The binder covers a surface of the DNA-binding transcriptional dual regulator Crp, from Candidatus Accumulibacter, where loops and an acidic helix border strands bearing nonpolar side chains. The starting design lays its second helix across this surface, with its first helix reaching one edge. All structures and binding effects described here are computed, and none has been measured.

Target sequence: MKFFSYTDPDQQVTEIVAPARLRPVLREFSDDELDSLDSFVAELRFATGSRIITAGERSDALLIIVSGSIRITAGASGQTEREVDVLVEGEVFGISSFLDGEASAITATALQSTELLALRRNSFAQLAAWKPALAIALLQDLAAYTSRRLRQLQTAF

Starting binder: MPAPPPLSKILRQEYERERARLERERGRPVELSAADLERVIDAALERYEYLVRLYARVRRRRARRR

Backbone model:
Amino acid sequence: MKFFSYTDPDQQVTEIVAPARLRPVLREFSDDELDSLDSFVAELRFATGSRIITAGERSDALLIIVSGSIRITAGASGQTEREVDVLVEGEVFGISSFLDGEASAITATALQSTELLALRRNSFAQLAAWKPALAIALLQDLAAYTSRRLRQLQTAF
Amino acid sequence: MPAPPPLSKILRQEYERERARLERERGRPVELSAADLERVIDAALERYEYLVRLYARVRRRRARRR
Repeated sequence: MKFFSYTDPDQQVTEIVAPARLRPVLREFSDDELDSLDSFVAELRFATGSRIITAGERSDALLIIVSGSIRITAGASGQTEREVDVLVEGEVFGISSFLDGEASAITATALQSTELLALRRNSFAQLAAWKPALAIALLQDLAAYTSRRLRQLQTAF
Repeated sequence: MPAPPPLSKILRQEYERERARLERERGRPVELSAADLERVIDAALERYEYLVRLYARVRRRRARRR
């Protein structure tokens, strides 16, 4: 069975097309919108090896990497952990628990000294009361990000 | 005050991640096509532009706290 690449004939193999890139959250926001968000965001710093999120615990913050890098592992209930992803500057994590309030299915570990911006669920509720249109725009961004990630998983196997 | 990562670092990160993703999907070593490289470059530019804005905001935020 053959899959098309939409790429130039210069490449020898055409198996699947997977535009897998995840857009940074908040890409569409104006400077005024970002200024409004700033009051609700905290800066956090973690040393190398620190666990930022532990699977099975509630993470109630949307987290954006300013500097450093994060290993994402899956491994229910403390058994063998499997690396799922490595996140770098500008990327976001903690989305699922931020959106649904459920315990995290993943562990996030700092691979180096890492600086984050954090938006907690409670702070987001205050933002939503103050500027509901901005809160909706953020949720639309997160939904789009999640939708792209879901498509990636559906095409991975 | 930190500066955003240089575009060259971001480009390498995107290239390496895309290569690793394709190798996992295909189960063998791969070379990126021209279209794959265009997507890598576009993703790197998008993330770099975002990081420039992000770092400028963090710098202003830290200056106000001093």

What happens with S33D, in a binder loop where S33 makes no lasting contact with the target?

Prediction: Computed binding is about the same. The aspartate finds no partner either, and the starting design remains the running best.

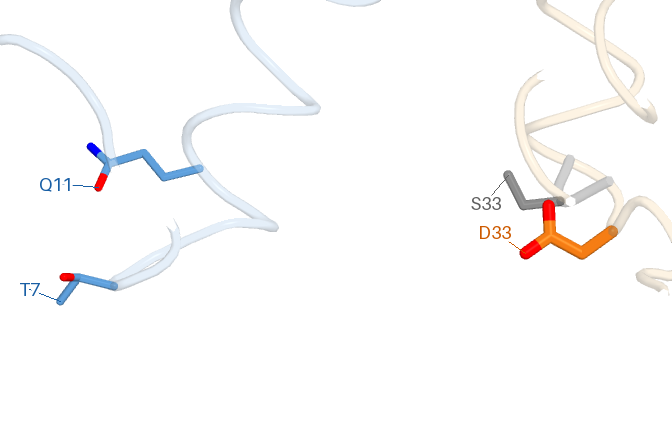
S33D near target T7 and Q11, with the old side chain gray, the new one orange and target residues blue. The close-ups each come from a single predicted structure, whose polar contacts are dashed; the text goes by what most predictions agree on, which may be fewer bonds.

The binder's P5, in its opening loop, rests against target E89. How does P5Y fare?

Prediction: This variant is a poorer predicted binder. Tyrosine still touches E89, but the binder's second helix loses contact with target R21 and P24. The larger, less constrained residue may disturb how the binder sits.

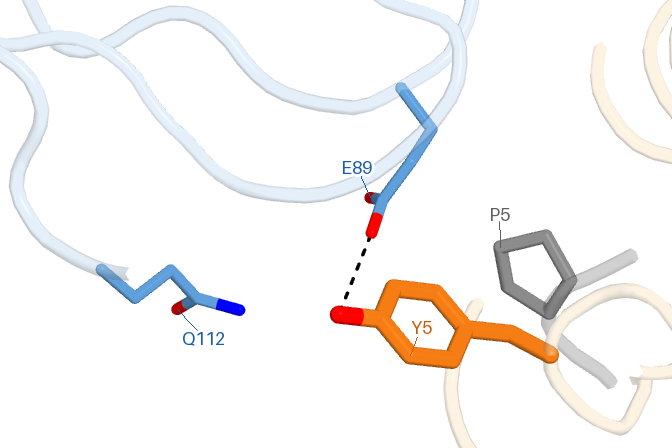
P5Y with target E89 and Q112.

Near the end of the second helix, binder R64 forms a salt bridge with target D38. What does R64I do?

Prediction: Predicted affinity is essentially unchanged. Isoleucine makes no steady contact, so this peripheral bridge appears dispensable.

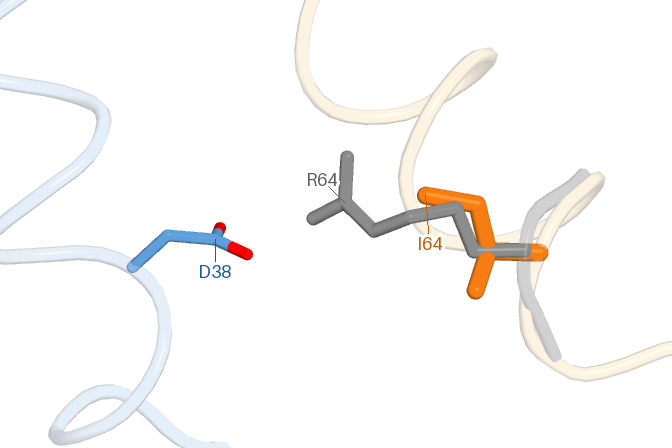
R64I with target D38.

Binder A34 sits early in the second helix, without a steady target contact. What follows from A34D?

Prediction: Computed binding goes up, and A34D joins the running best. Aspartate has no steady partner either, and binder A43 leaves target R21, so contacts do not explain the gain. A negative charge near a helix's beginning can stabilize it, which might contribute.

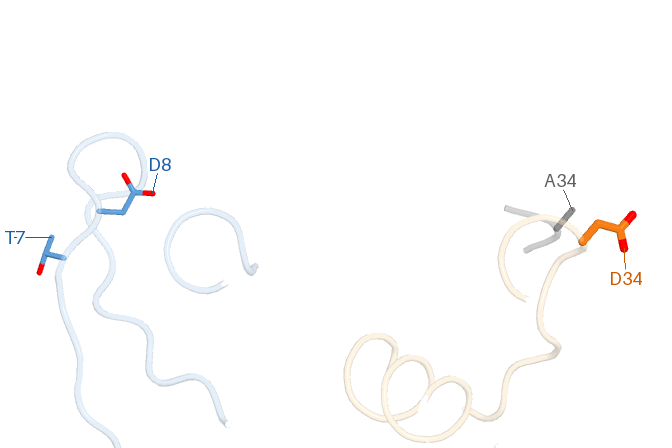
A34D with target T7 and D8.

Midway along the second helix, binder L51 lies against target E89 and G90. What is the effect of L51F?

Prediction: The change is strongly disfavored by the calculation. The binder can no longer be placed with confidence, so its new contacts are uncertain. A rigid ring may be too bulky this close to the target's backbone.

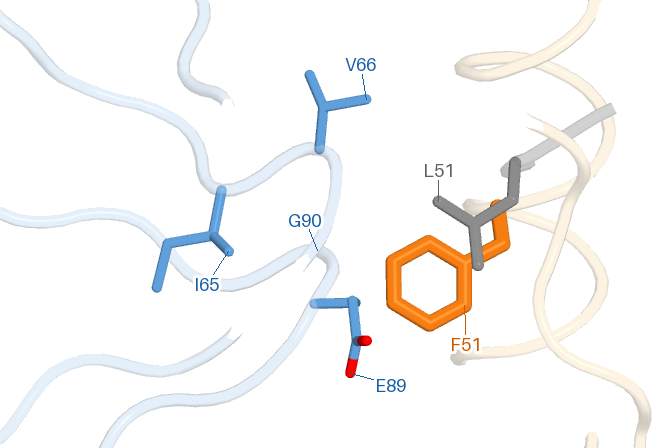
L51F with target I65, V66, E89 and G90.

Binder Y55 touches target V66 and hydrogen-bonds to its backbone. How does Y55F, which removes the hydroxyl, compare?

Prediction: Predicted affinity is much lower. The ring still meets V66, but the hydrogen bond is gone, suggesting that nonpolar contact alone is insufficient here.

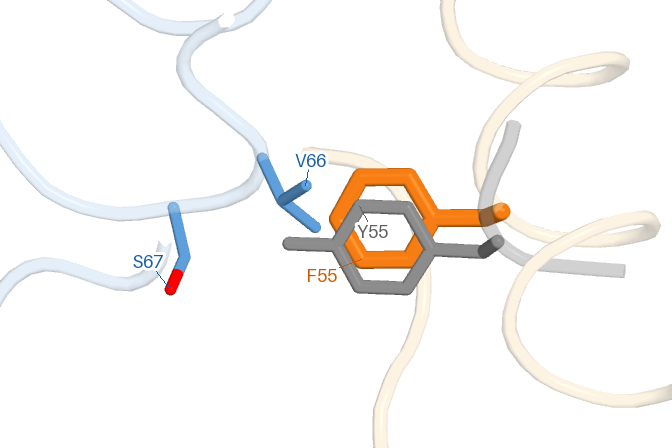
Y55F with target V66 and S67.

In the second helix, binder R47 hydrogen-bonds to the backbone of target E89. What comes of reversing its charge with R47E?

Prediction: Computed binding goes down sharply. Glutamate forms a salt bridge with target R27, but the backbone bond disappears and binder L51 loses target G90. The new bridge apparently cannot replace arginine's hold on this loop.

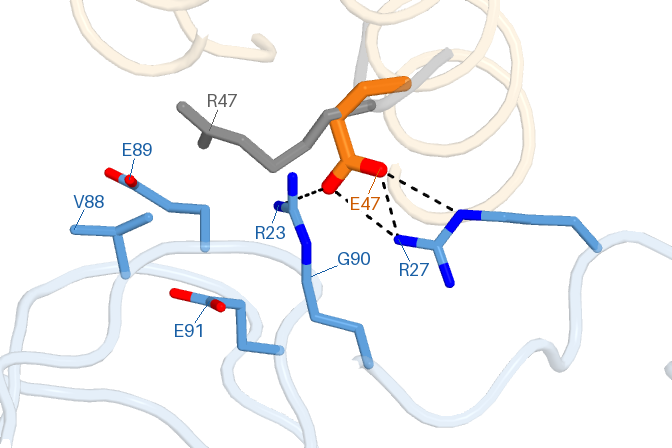
R47E with target R23, R27 and V88 through E91.

Binder R57 touches target L34, on the acidic helix, in the running best. Where does R57E lead?

Prediction: The result is a far poorer predicted binder. Glutamate touches target L34 and D35, placing its charge close to both D35 and D38. Repulsion is the likely cause.

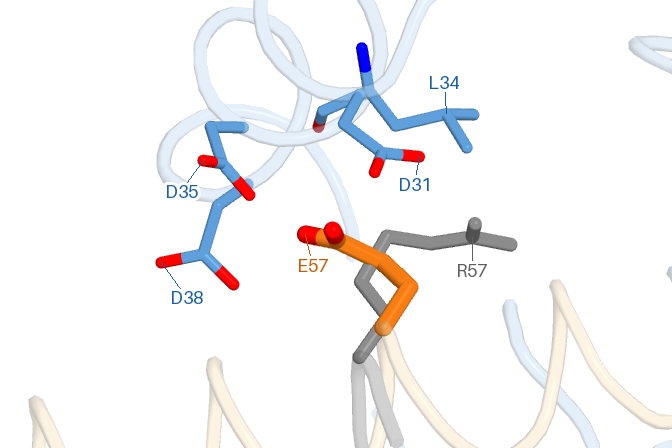
R57E with target D31, L34, D35 and D38.

On the first helix, binder E14 sits near the similarly charged target E91. What does the shorter side chain of E14D bring?

Prediction: Predicted affinity barely moves, and the change is not kept. Aspartate pairs with target R21, while binder R17 switches its salt bridge from target E91 to D85. These rearrangements may roughly cancel.

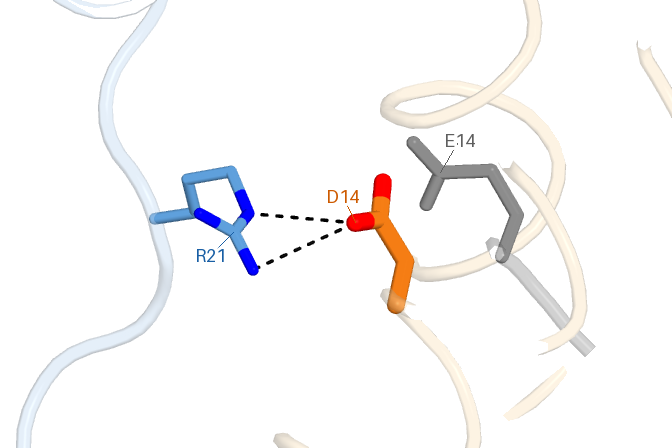
E14D with target R21.

Binder Y50, in the middle of the second helix, touches target G90 in the running best. What happens with Y50F?

Prediction: The change is favored by the calculation, and the running best now carries A34D/Y50F. Phenylalanine contacts target L26 and R27 as well as G90, and binder L54 gains contact with target I64 and L117. Without the hydroxyl, the ring may settle more easily among nonpolar groups, seating the neighboring leucine too.

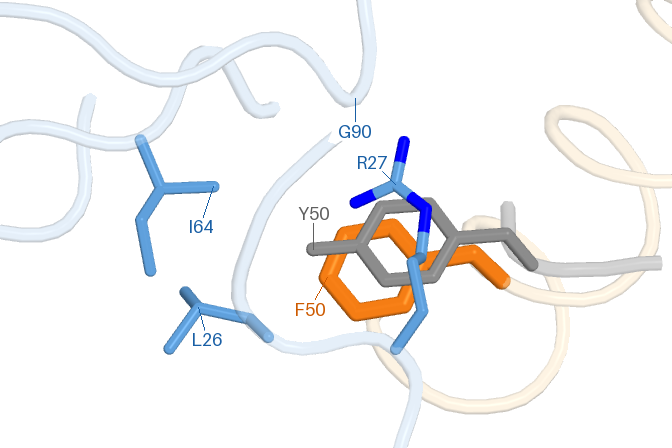
Y50F with target L26, R27, I64 and G90.

With F50 in place, binder R47 still bonds to the backbone of target E89. How does R47E fare in this setting?

Prediction: Predicted affinity is again much lower. Glutamate pairs with target R27, the binder shifts, and binder Q13 also loses its hydrogen bond to E89. Arginine probably helps fix the binder's position on that loop.

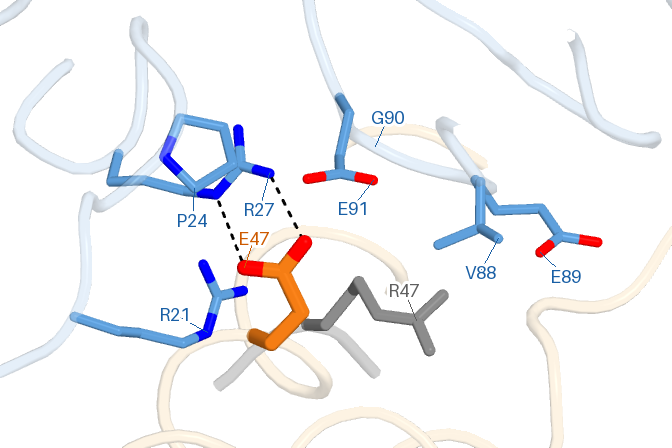
R47E with target R21, P24, R27 and V88 through E91.

Binder Y55 retains its contact and backbone hydrogen bond with target V66. What does Y55I do?

Prediction: Computed binding goes down. Isoleucine only grazes V66, and binder L54 loses target I64. The short, branched side chain seems to lack both the reach and the polar tip of tyrosine.

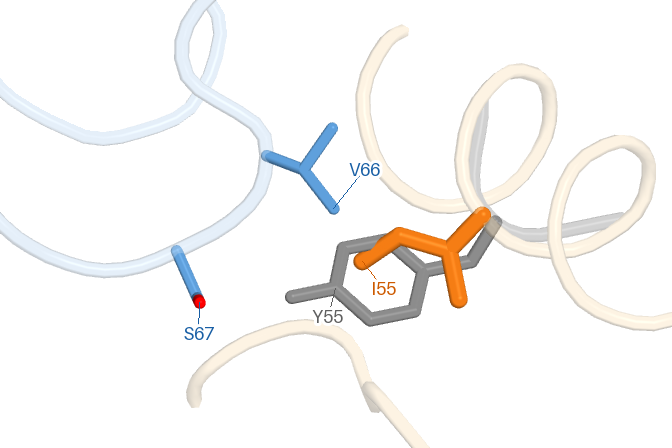
Y55I with target V66 and S67.

At that same binder position, where tyrosine bonds to target V66, how does Y55F compare now that F50 is present?

Prediction: This variant is a poorer predicted binder. The ring touches V66 without a hydrogen bond, and binder L54 comes away from target I64 and V66. Every replacement tried here loses that bond, pointing to the hydroxyl as an anchor.

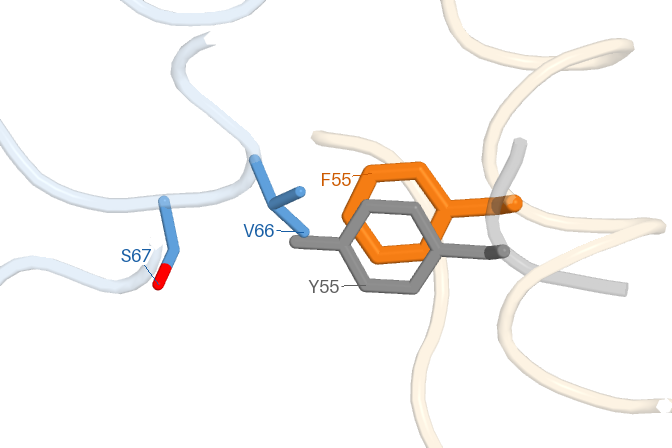
Y55F with target V66 and S67.

Binder F50 nestles against target L26, R27 and G90. What follows from F50R?

Prediction: The change is heavily disfavored by the calculation. The binder moves, arginine merely brushes target R23, G90 and E91, and binder E46 loses its salt bridge to target R27. A flexible, charged side chain probably suits this site less well than a nonpolar ring.

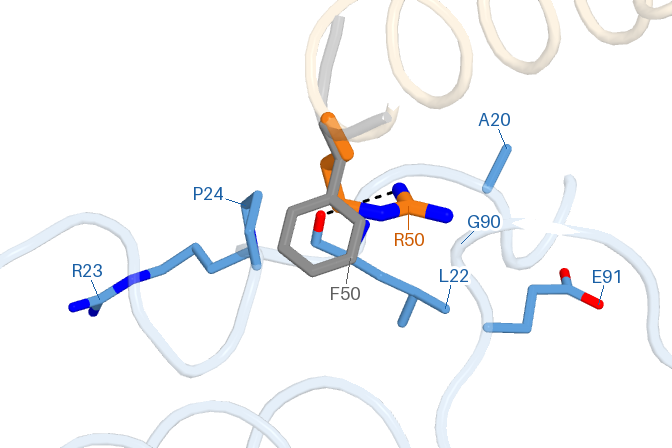
F50R, with the old binder laid onto the new pose, near target A20, L22, R23, P24, G90 and E91.

On the first helix, binder K9 forms a salt bridge with target E89. What is the effect of K9R?

Prediction: Computed binding holds about level, so lysine stays. Arginine makes the same bridge, suggesting that either positive side chain serves.

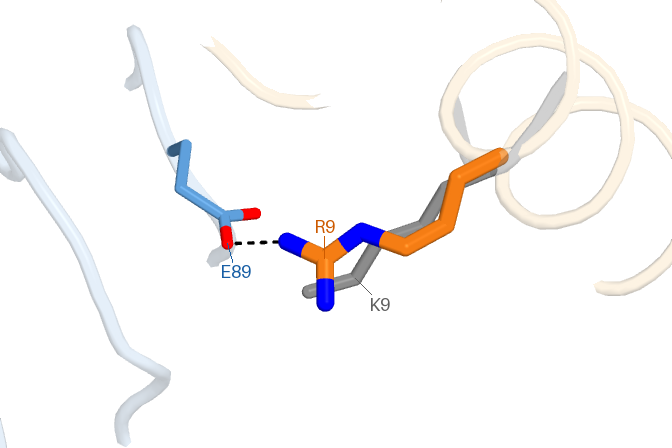
K9R with target E89.

How does R47K fare, exchanging the binder arginine bonded to target E89's backbone for another positive residue?

Prediction: Predicted affinity is far lower. Lysine forms a salt bridge with target E91 instead of the backbone bond, and binder L54 loses target I64. Together with the glutamate variants, this suggests that the position needs arginine's reach and hydrogen-bonding geometry as well as any benefit of its charge.

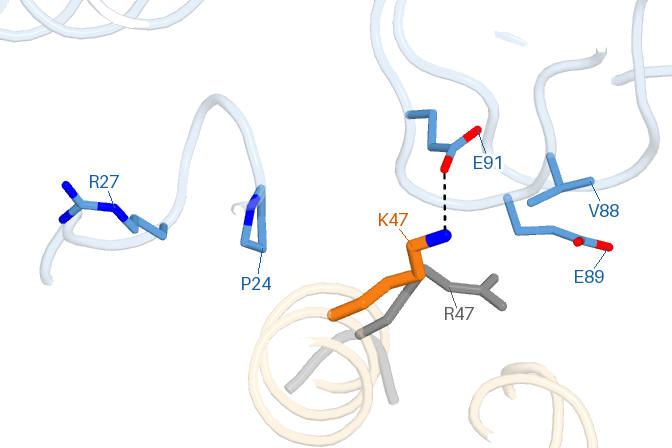
R47K with target P24, R27, V88, E89 and E91.

Late in the second helix, binder R61 forms salt bridges with target D38 and E43 and bonds to D38's backbone. What comes of R61F?

Prediction: Computed binding goes down. Phenylalanine touches E43 but makes none of those polar interactions, and binder L54 loses target I64 and L117. An uncharged ring seems poorly matched to this acidic patch.

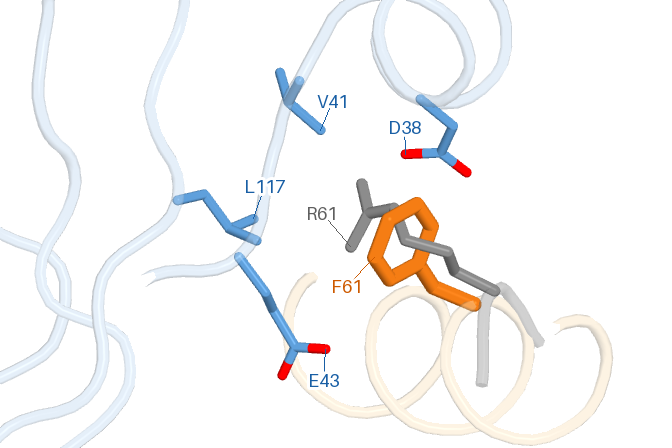
R61F with target D38, V41, E43 and L117.

Binder R57 now bridges to target D31 and D35, bonds to D31's backbone and touches L34 and D38. Where does R57H lead?

Prediction: The variant is disfavored by the calculation. Histidine hydrogen-bonds to target D38, but the salt bridges vanish. Shorter and mostly neutral, it probably cannot complement the acidic helix as arginine does.

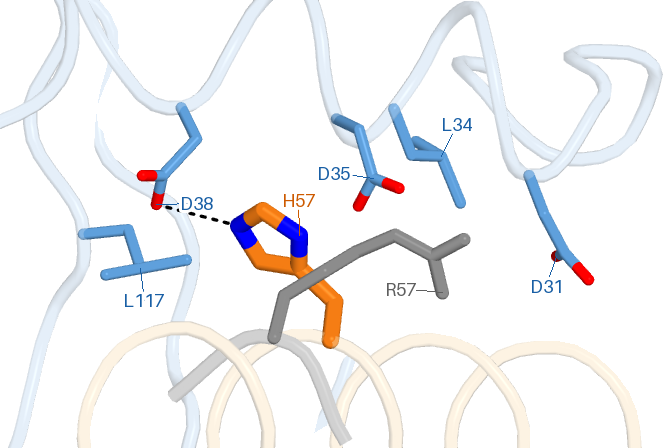
R57H with target D31, L34, D35, D38 and L117.

Binder A43, in the second helix, has no steady target contact in the running best. What does A43R do?

Prediction: Predicted affinity is about the same, and alanine stays. Arginine just skims target R21, apparently adding little.

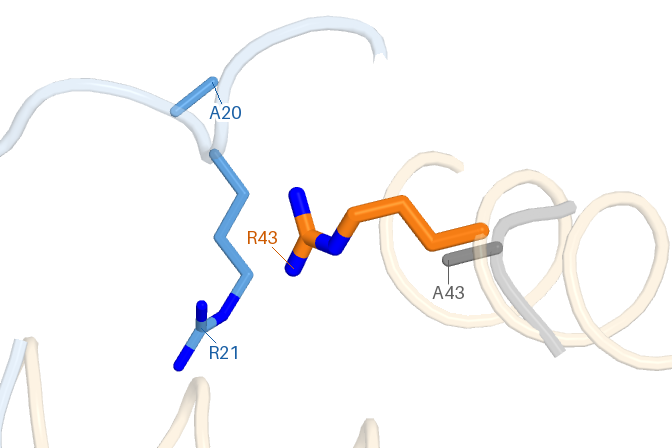
A43R with target A20 and R21.

The best design overall carries A34D/Y50F. It is a far better predicted binder than the start, and its interface is modelled with confidence.

Final binder: MPAPPPLSKILRQEYERERARLERERGRPVELSDADLERVIDAALERYEFLVRLYARVRRRRARRR

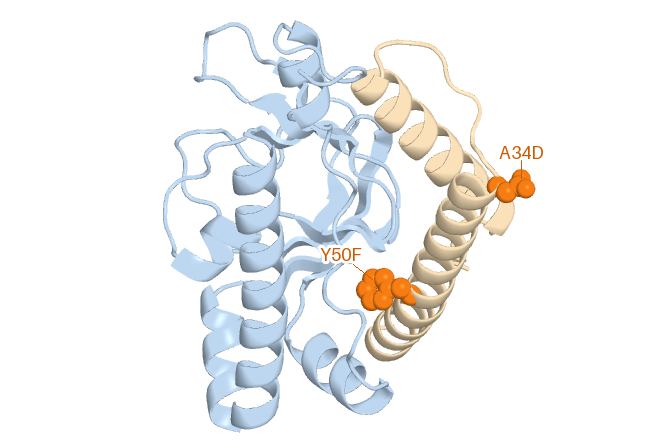
The final complex, with the target pale blue, the binder pale orange and the side chains that differ from the start as orange spheres.

Against this target, the predictions favor a helix with a nonpolar center and well-placed hydrogen bonds to the target's backbone. At the center, they favor phenylalanine at binder position 50, against target L26, R27 and G90, and leucine at 51. Binder L54 covers target I64, V66 and L117, though it was never varied. On either side, they favor arginine at binder position 47 for the backbone of target E89 and tyrosine at 55 for that of V66. Arginines at binder positions 57 and 61 suit the target's acidic D31, D35, D38 and E43.

Away from the center, the predictions favor proline over tyrosine at binder position 5 and aspartate over alanine at 34, and they tolerate the changes tried at 9, 14, 33, 43 and 64. They argue against a ring at 51, arginine at 50, losing the hydroxyl at 55, negative charge facing the acidic helix, and trading the backbone hydrogen bond at 47 for a salt bridge.